# Side-chain swaps in a minibinder against an IS200-like transposase

A tryptophan on one of the target's helices offers a broad, nonpolar surface at a site otherwise rich in charged and polar residues. The target is a transposase IS200-like domain-containing protein from Bacteroidota, and the binder is a 64-residue design with two helices.

Target sequence: MSDHYRQQYRIPSARANWWDYRNEAAYFITICTAGKTHYFGTVRNRNMYLSKLGEIAKHEWLRTPMMRRDMHITLDEYIIMPNHFHAIIVIGENSFNSLLKQQQGDRRDAMPCVSRNERHNKRDAKHCVSTTFQSASAQNDEGGANRFGPQQKNLPSIIRGFKSSVTRRARQTQPDFAWQPRYYDHIIRDNNDWMRIREYIQNNPAQWGQTDDDDHNETPPRV

Starting binder: SLRAQLRARLLAKQSWLVAEHEVERAYARGDISRGEFRRLRSRLRRIREAVERSIRRFLKENNQ

Backbone model:
């Protein structure tokens, strides 16, 4: 049984199939606690007050750039709410995505292999990226270029590592702590989109309790 | 480049956020007094807020 069982209620993919999450970009993410449980603290008078578990989440988030210096990560706005976490995380230009830009730039100059008529998210674009990653990656010493795990240099790997570290530390005092199994992401399109998302994050404590219905699966208001 | 300029601003903000967090942890460990904690956190927060205003202006003025 799966969530496609209710396709008319299915939230659009939390991860775009056409996008390579190694790409240099700013990403908005939302991660929810299991069962919407208020592990991270409380909101009082429109202000968020972190619990000890909320302080763990804050600490682990702020460590992310140091733990992955080779990805050139920077952090913008984030907020820890009682039952969810929002953040803007930026993956900068790094060796794992520079080869993607070189391939796409070369194709644009000579001839787009997948052309914009077929979009970048097609398997051909993914295949080109995977092929380049396999051939250019000296760190993969076998056919394991398609083995994805904590060493993947993409957004899902960052989030998995963060969730895992928080869970390990949280369960030392709260054995039932768990995240929802998935997360929401949005690729920030331009500066207007960025500013609007920053404002949404900043206003989250003030708006707590006003838009609770399915809001953990909601994106910021669309423009 | 505009991306490099934005990145530099984000790195400055992140550096001060981390420094503020480390001051909080030092206080929690008892490594600094309450007075030292309040003074350091206030100074670091003010600097971070100045960088935040710079980021907001940058995004507004370079909207694409």
């Amino acid at each position: 049984m799966s969530d496609h069982y209710r396709q008319q209620y299915r939230i659009p993919s939390a991860r775009a199939n056409w996008w390579d999450y190694r790409n240099e970009a700013a990403y908005f993410i939302t991660i929810c606690t299991a069962g919407k449980t208020h592990y991270f603290g409380t909101v009082r008078n429109r202000n968020m007050y972190l619990s000890k578990l909320g302080e763990i989440a804050k600490h682990e988030w702020l460590r992310t750039p140091m733990m992955r210096r080779d990805m050139h990560i920077t952090l913008d706005e984030y907020i820890i709410m009682p039952n969810h976490f929002h953040a803007i995380i930026v993956i900068g230009e790094n060796s794992f995505n520079s080869l993607l830009k070189q391939q796409q730039g070369d194709r644009r100059d000579a001839m787009p292999c997948v052309s914009r008529n077929e979009r970048h998210n097609k398997r051909d674009a993914k295949h080109c990226v995977s092929t380049t990653f396999q051939s250019a990656s000296a760190q993969n010493d076998e056919g394991g270029a398609n083995r994805f795990g904590p060493q993947q240099k993409n957004l899902p790997s960052i989030i998995r590592g963060f969730k895992s570290s928080v869970t390990r530390r949280a369960r030392q005092t709260q054995p039932d702590f768990a995240w929802q199994p998935r997360y929401y992401d949005h690729i920030i399109r331009d500066n207007n989109d960025w500013m609007r998302i920053r404002e949404y994050i900043q206003n989250n404590p003030a708006q707590w309790g006003q838009t609770d219905d399915d809001d953990h699966n909601e994106t910021p208001p669309r423009v | 480049s505009l991306r490099a300029q934005l990145r530099a601003r984000l790195l400055a903000k992140q550096s001060w956020l981390v420094a503020e967090h480390e001051v909080e942890r030092a206080y929690a460990r008892g490594d600094i007094s309450r007075g030292e904690f309040r003074r350091l956190r206030s100074r670091l927060r003010r600097i971070r807020e100045a960088v935040e205003r710079s980021i907001r202006r940058f995004l507004k003025e370079n909207n694409q």

Nothing here has been assayed: all structures and all effects on binding are a model's predictions. Every swap is in the binder, and each variant is compared with its parent, the best design so far.

## Glu52Arg

What does reversing this charge in helix 2 do? Predicted affinity falls sharply. Binder Glu52 forms a salt bridge with target Arg198 and a hydrogen bond to Gln202, although it also lies near the target's acidic pair, Asp76 and Glu77. The variant has no reliable pose. In this parent, arginine may crowd too much positive charge around target Arg198, which already has binder Lys13 nearby.

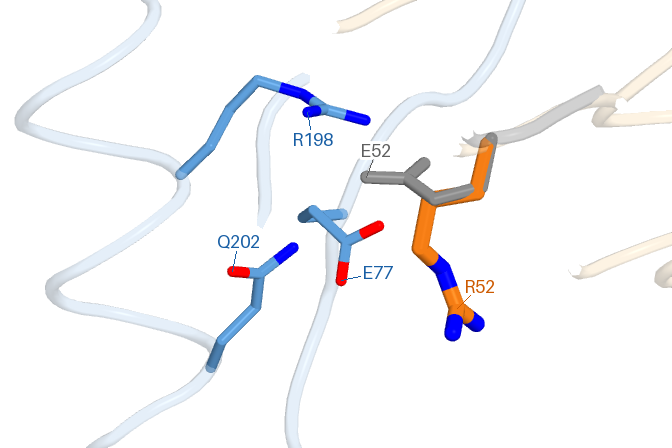
Glu52Arg laid onto the parent's pose, with the old side chain gray, the new one orange, and target Glu77, Arg198 and Gln202 blue. Only one of the repeated predictions is pictured each time, with dashes for its possible hydrogen bonds; the discussion ignores those that don't recur across predictions.

## Lys13Glu + Glu24Gln

How does helix 1 fare with one charge reversed and another removed? The calculation strongly disfavors the pair and cannot place the binder with confidence. In the parent, Lys13 bridges to target Asp76 and Glu77, and binder Glu24 to target Lys58. An acid facing two acids is probably repelled, but either swap could be responsible.

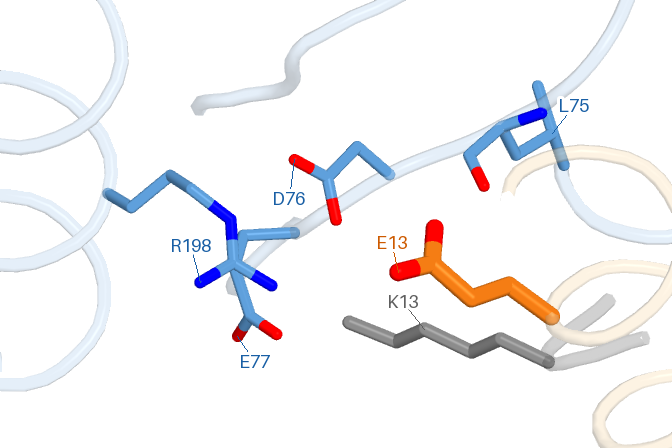
Lys13Glu on the parent's pose, beside target Asp76, Glu77 and Arg198.

## Leu59Arg

Can arginine replace this leucine late in helix 2? The variant comes out far behind in the prediction. Binder Leu59 nestles against target Asn191, Trp194 and Met195, with a backbone hydrogen bond to Asn191. No dependable pose emerges for arginine, whose charge likely suits this largely nonpolar patch poorly.

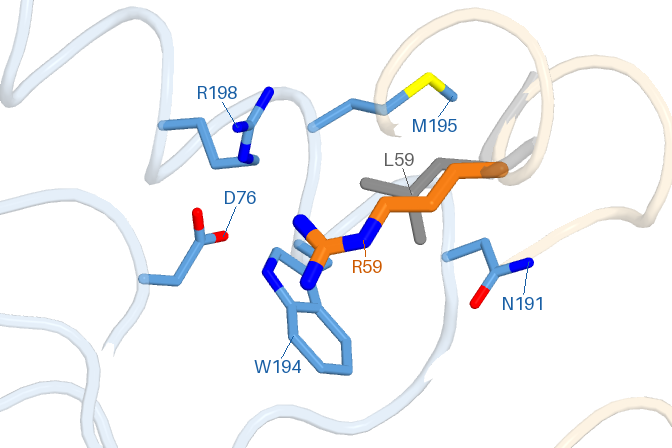
Leu59Arg on the parent's pose, among target Asn191, Trp194 and Met195.

## Gln14His

Does histidine serve in place of glutamine midway along helix 1? Predicted affinity drops steeply. Binder Gln14 rests against target Pro65 and hydrogen-bonds to the backbone of Leu75. The variant's placement is uncertain. Histidine can also form hydrogen bonds, but its rigid ring may miss the geometry that a backbone partner demands.

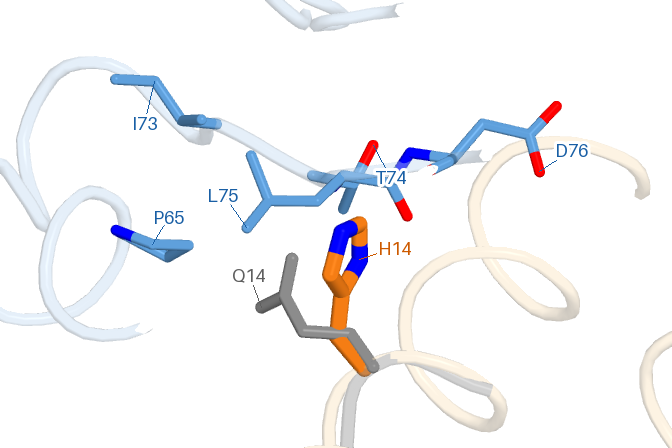
Gln14His overlaid on the parent, near target Pro65 and Leu75.

## Lys13Phe + Arg25Gln

What follows from removing two positive charges from helix 1? The variant is favored by the calculation and becomes the parent. Binder Phe13 lies against target Asp76 and Glu77, giving up lysine's salt bridges but also its like-charge approach to target Arg198. Binder Gln25 only grazes target Glu55, whereas Arg25 sits near target Arg169.

Exposed salt bridges often contribute little because water competes for the charges, so ring packing and reduced repulsion could outweigh their loss. The two swaps cannot be credited separately.

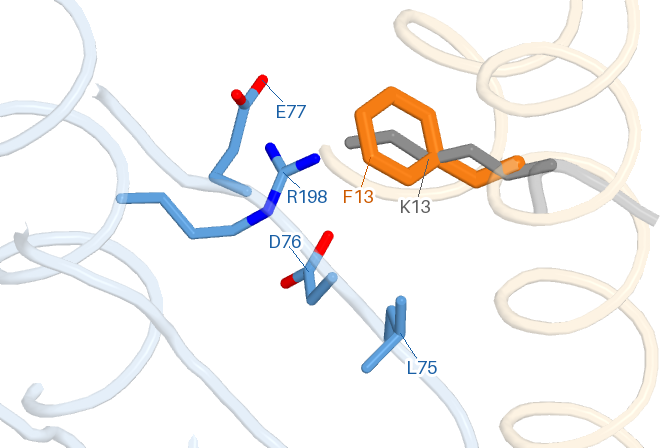
Lys13Phe with target Leu75, Asp76, Glu77 and Arg198.

## His21Glu

How is an acid received at this helix 1 position? It is heavily disfavored by the calculation, which finds no convincing pose. Binder His21 contacts target Lys58, His59 and Leu62 and hydrogen-bonds to His59. Glutamate probably sacrifices the ring's packing and may be repelled by target Glu55.

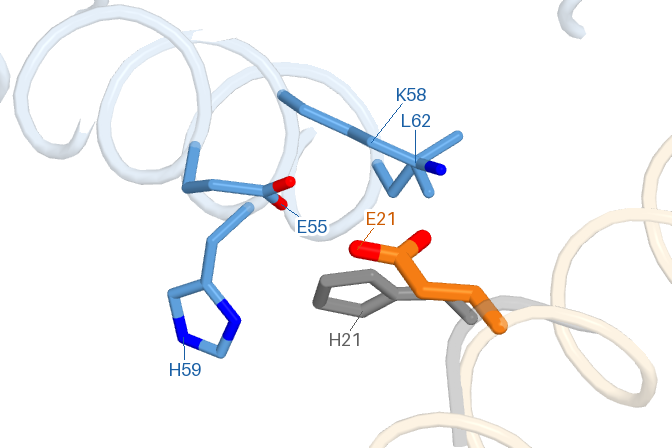
His21Glu on the parent's pose, facing target Glu55, Lys58, His59 and Leu62.

## Glu24Leu

What if the binder's Glu24, a turn further along, becomes nonpolar? Predicted affinity falls a long way, and the pose is unresolved. Leucine cannot keep glutamate's salt bridge to target Lys58, which suggests that this particular charge pair matters.

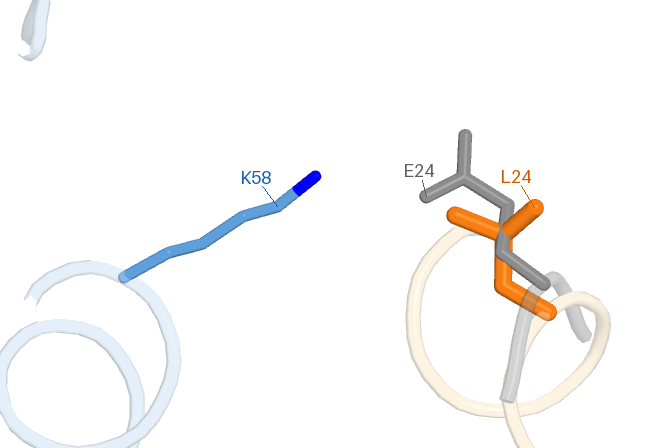
Glu24Leu overlaid on the parent, opposite target Lys58.

## Glu24Met + Glu52Asn

What happens when each helix loses an acid? The variant lands far behind in the prediction, without a trustworthy pose. Neither neutral side chain can reproduce the parent's salt bridges, from binder Glu24 to target Lys58 and from binder Glu52 to target Arg198. The leucine result suggests that the first loss could suffice, leaving the effect of Asn52 unknown.

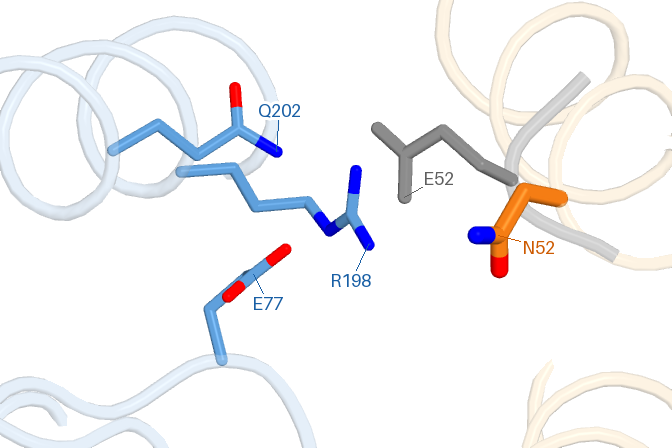
Glu52Asn on the parent's pose, with target Glu77, Arg198 and Gln202.

## Gln14Val + Asn63Ser

Can smaller side chains replace these two amides? The calculation disfavors them by a wide margin and leaves the binder's position in doubt. Valine has no polar side-chain group to take over Gln14's bond to the backbone of target Leu75. In the binder's tail, Asn63 touches target Asn191 and hydrogen-bonds to Asn192, which serine may be too short to reach. Either loss could contribute.

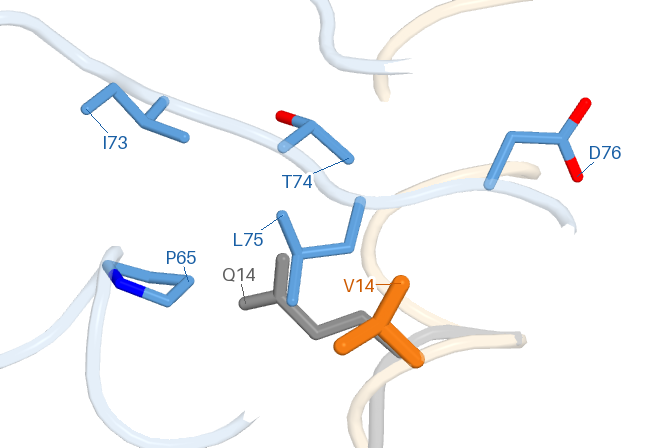
Gln14Val overlaid on the parent, beside target Pro65 and Leu75.

## Phe13Ile + Glu20Met

How do isoleucine and methionine perform at these helix 1 positions? Predicted affinity is much lower. Binder Ile13 merely brushes target Leu75, losing phenylalanine's packing against the acidic pair. Binder position 20 makes no lasting contact before or after, yet neighboring His21 loses its contact with target Lys58 and its hydrogen bond to His59. The smaller, branched isoleucine may let the helix shift, though an indirect effect of methionine is also possible.

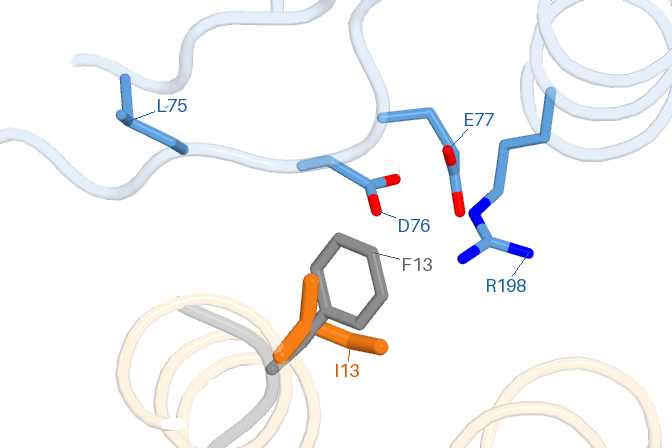
Phe13Ile with target Leu75, Asp76 and Glu77.

## Gln14Phe

Does an aromatic ring suit binder position 14? The variant is strongly disfavored by the calculation, with no clear pose. Glutamine fits against target Pro65 and Leu75 while bonding to the latter's backbone. Phenylalanine cannot make that bond and may cover the backbone group without giving it a partner.

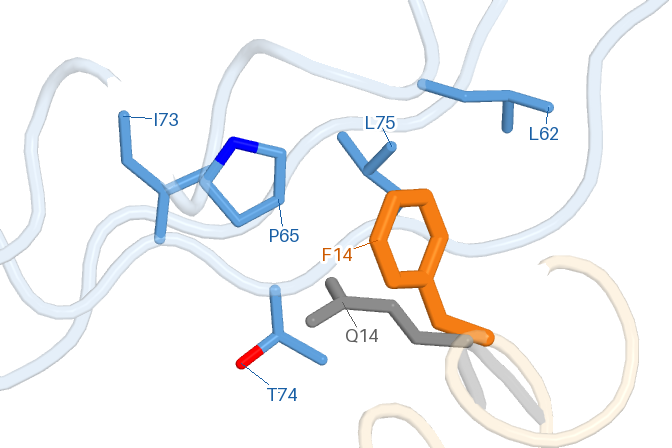
Gln14Phe on the parent's pose, near target Leu62, Pro65 and Leu75.

## His21Asp

What about the shorter acid at binder position 21? It comes out far behind in the prediction and cannot be placed reliably. Like glutamate, aspartate lacks a ring to lay against target His59 and Leu62. Two acids of different reach give the same result, pointing to charge or lost packing as the likely cause.

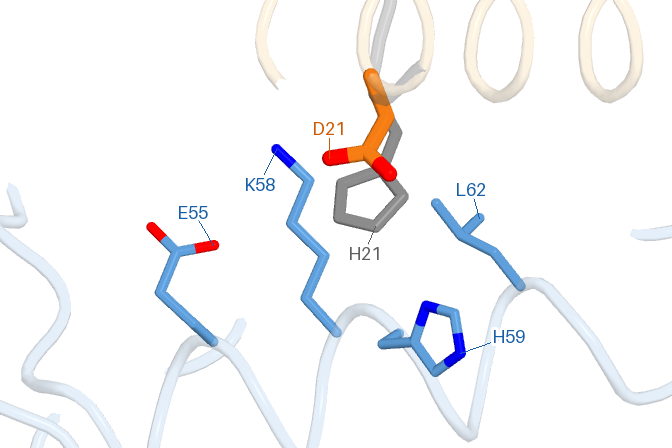
His21Asp overlaid on the parent, with target Glu55, Lys58, His59 and Leu62.

## Gln14Trp + Phe58His

What comes of tryptophan in helix 1 together with histidine in helix 2? Predicted affinity plunges, and no settled pose results. Binder Phe58 has only glancing contact with target Asn191, so suspicion falls on the bulky tryptophan displacing Gln14's bond to target Leu75. That fits the other swaps at position 14, although His58 is not tested alone.

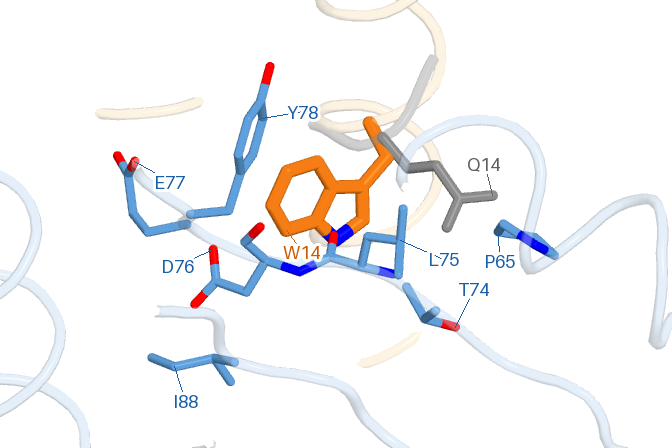
Gln14Trp on the parent's pose, among target Pro65, Leu75 and Tyr78.

## Arg3Trp

How does tryptophan fare at the start of helix 1? Predicted affinity rises, and the swap is carried forward. Binder Arg3 forms a salt bridge with the target's Glu24 but sits close to target Lys101. Trp3 hydrogen-bonds to that same glutamate and leans on target Trp194. The indole plausibly helps by retaining a polar contact while adding nonpolar packing and removing a repulsion.

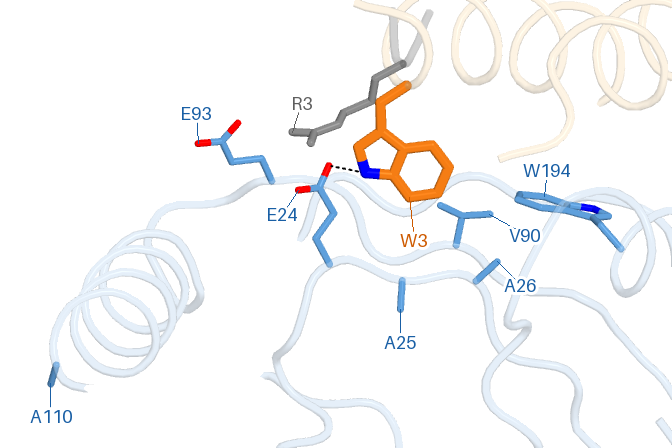
Arg3Trp with target Glu24, Val90 and Trp194.

## Gln14Leu + Asn62Gln

What do leucine in helix 1 and a longer amide at the end of helix 2 bring? The pair finishes far behind in the prediction, its pose uncertain. Binder Asn62 makes a backbone hydrogen bond with target Asn191, which glutamine could in principle retain. Leucine is close to Gln14 in size but cannot replace its bond to target Leu75, making it the likelier, though unproven, cause.

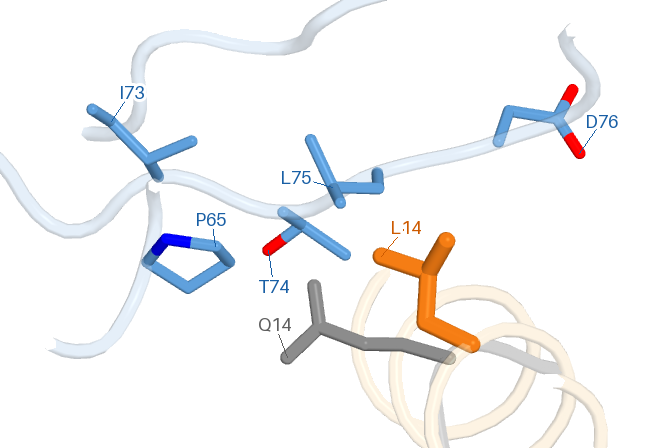
Gln14Leu overlaid on the parent, next to target Pro65 and Leu75.

## Phe13Asn + Glu22Leu

What if helix 1 trades a ring for an amide and an acid for leucine? The calculation strongly disfavors the variant and yields no firm pose. Asparagine probably covers target Asp76 and Glu77 less well than phenylalanine does. Binder Glu22 has no persistent target partner, so contacts cannot explain any part its swap plays.

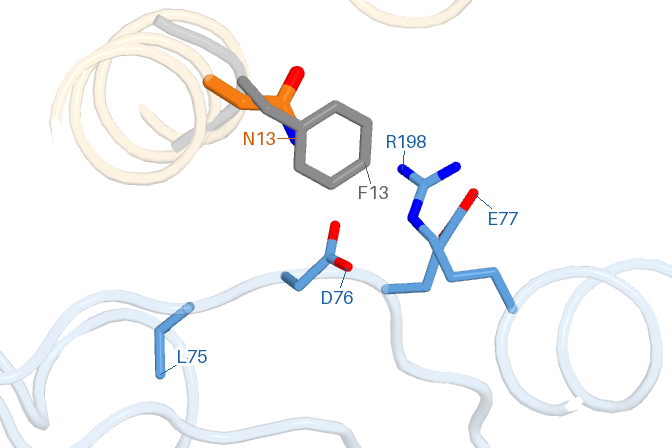
Phe13Asn on the parent's pose, beside target Asp76 and Glu77.

## Glu52Arg + Gln64Lys

How does arginine at binder position 52 fare in this parent, together with a terminal lysine? The variant comes out ahead in the prediction, and both swaps are kept. Where Glu52 faces target Glu77 with a like charge, Arg52 forms a salt bridge and lies against both Glu77 and Gln202. In exchange, the bridge to target Arg198 becomes a like-charge approach, the hydrogen bond to Gln202 goes, and binder Arg48 loses its own bridge to Glu77. Binder Gln64 skims target Asp190, while Lys64 has no regular partner.

Glu52Arg alone is strongly disfavored in the starting design, so context appears to matter. With Lys13 replaced, there may be room for another positive charge near target Glu77 and Arg198. A contribution from Lys64 or the other retained swaps cannot be excluded.

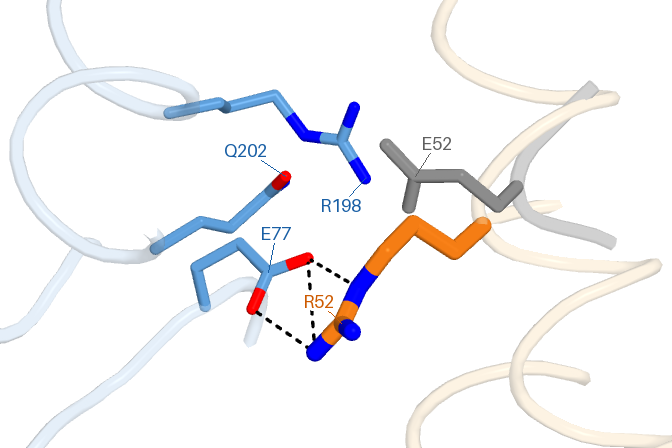
Glu52Arg with target Glu77, Arg198 and Gln202.

## Arg3Trp + Lys13Phe + Arg25Gln + Glu52Arg + Gln64Lys

This combination is the best overall, far ahead of the start in predicted affinity and with a confidently modelled interface.

Final binder: SLWAQLRARLLAFQSWLVAEHEVEQAYARGDISRGEFRRLRSRLRRIREAVRRSIRRFLKENNK

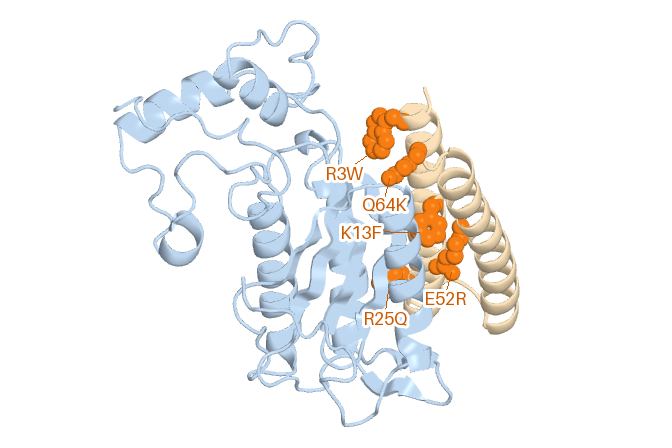
The final complex, with the target pale blue, the binder pale orange, and side chains that differ from the start as orange spheres.

What does this target want from a binder? The predictions favor nonpolar cover for target Trp194, supplied by binder Trp3, Leu6, Leu10 and Leu59. Along helix 1 they favor glutamine at 14 for the backbone of target Leu75, histidine at 21 for target His59 and Leu62, and glutamate at 24 for target Lys58. At the target's Asp76 and Glu77, the best-ranked arrangement has phenylalanine at binder position 13 and arginine at 52.

The predictions argue against replacing binder Gln14 with a ring or a nonpolar chain, placing an acid at 21, making 24 nonpolar, or putting arginine at 59. Variants with glutamate, isoleucine or asparagine at 13 also rank poorly, though each carries a second swap. Charges are best judged with their neighbors: arginine at 52 is disfavored in a design with Lys13, yet belongs to the favored design with Phe13.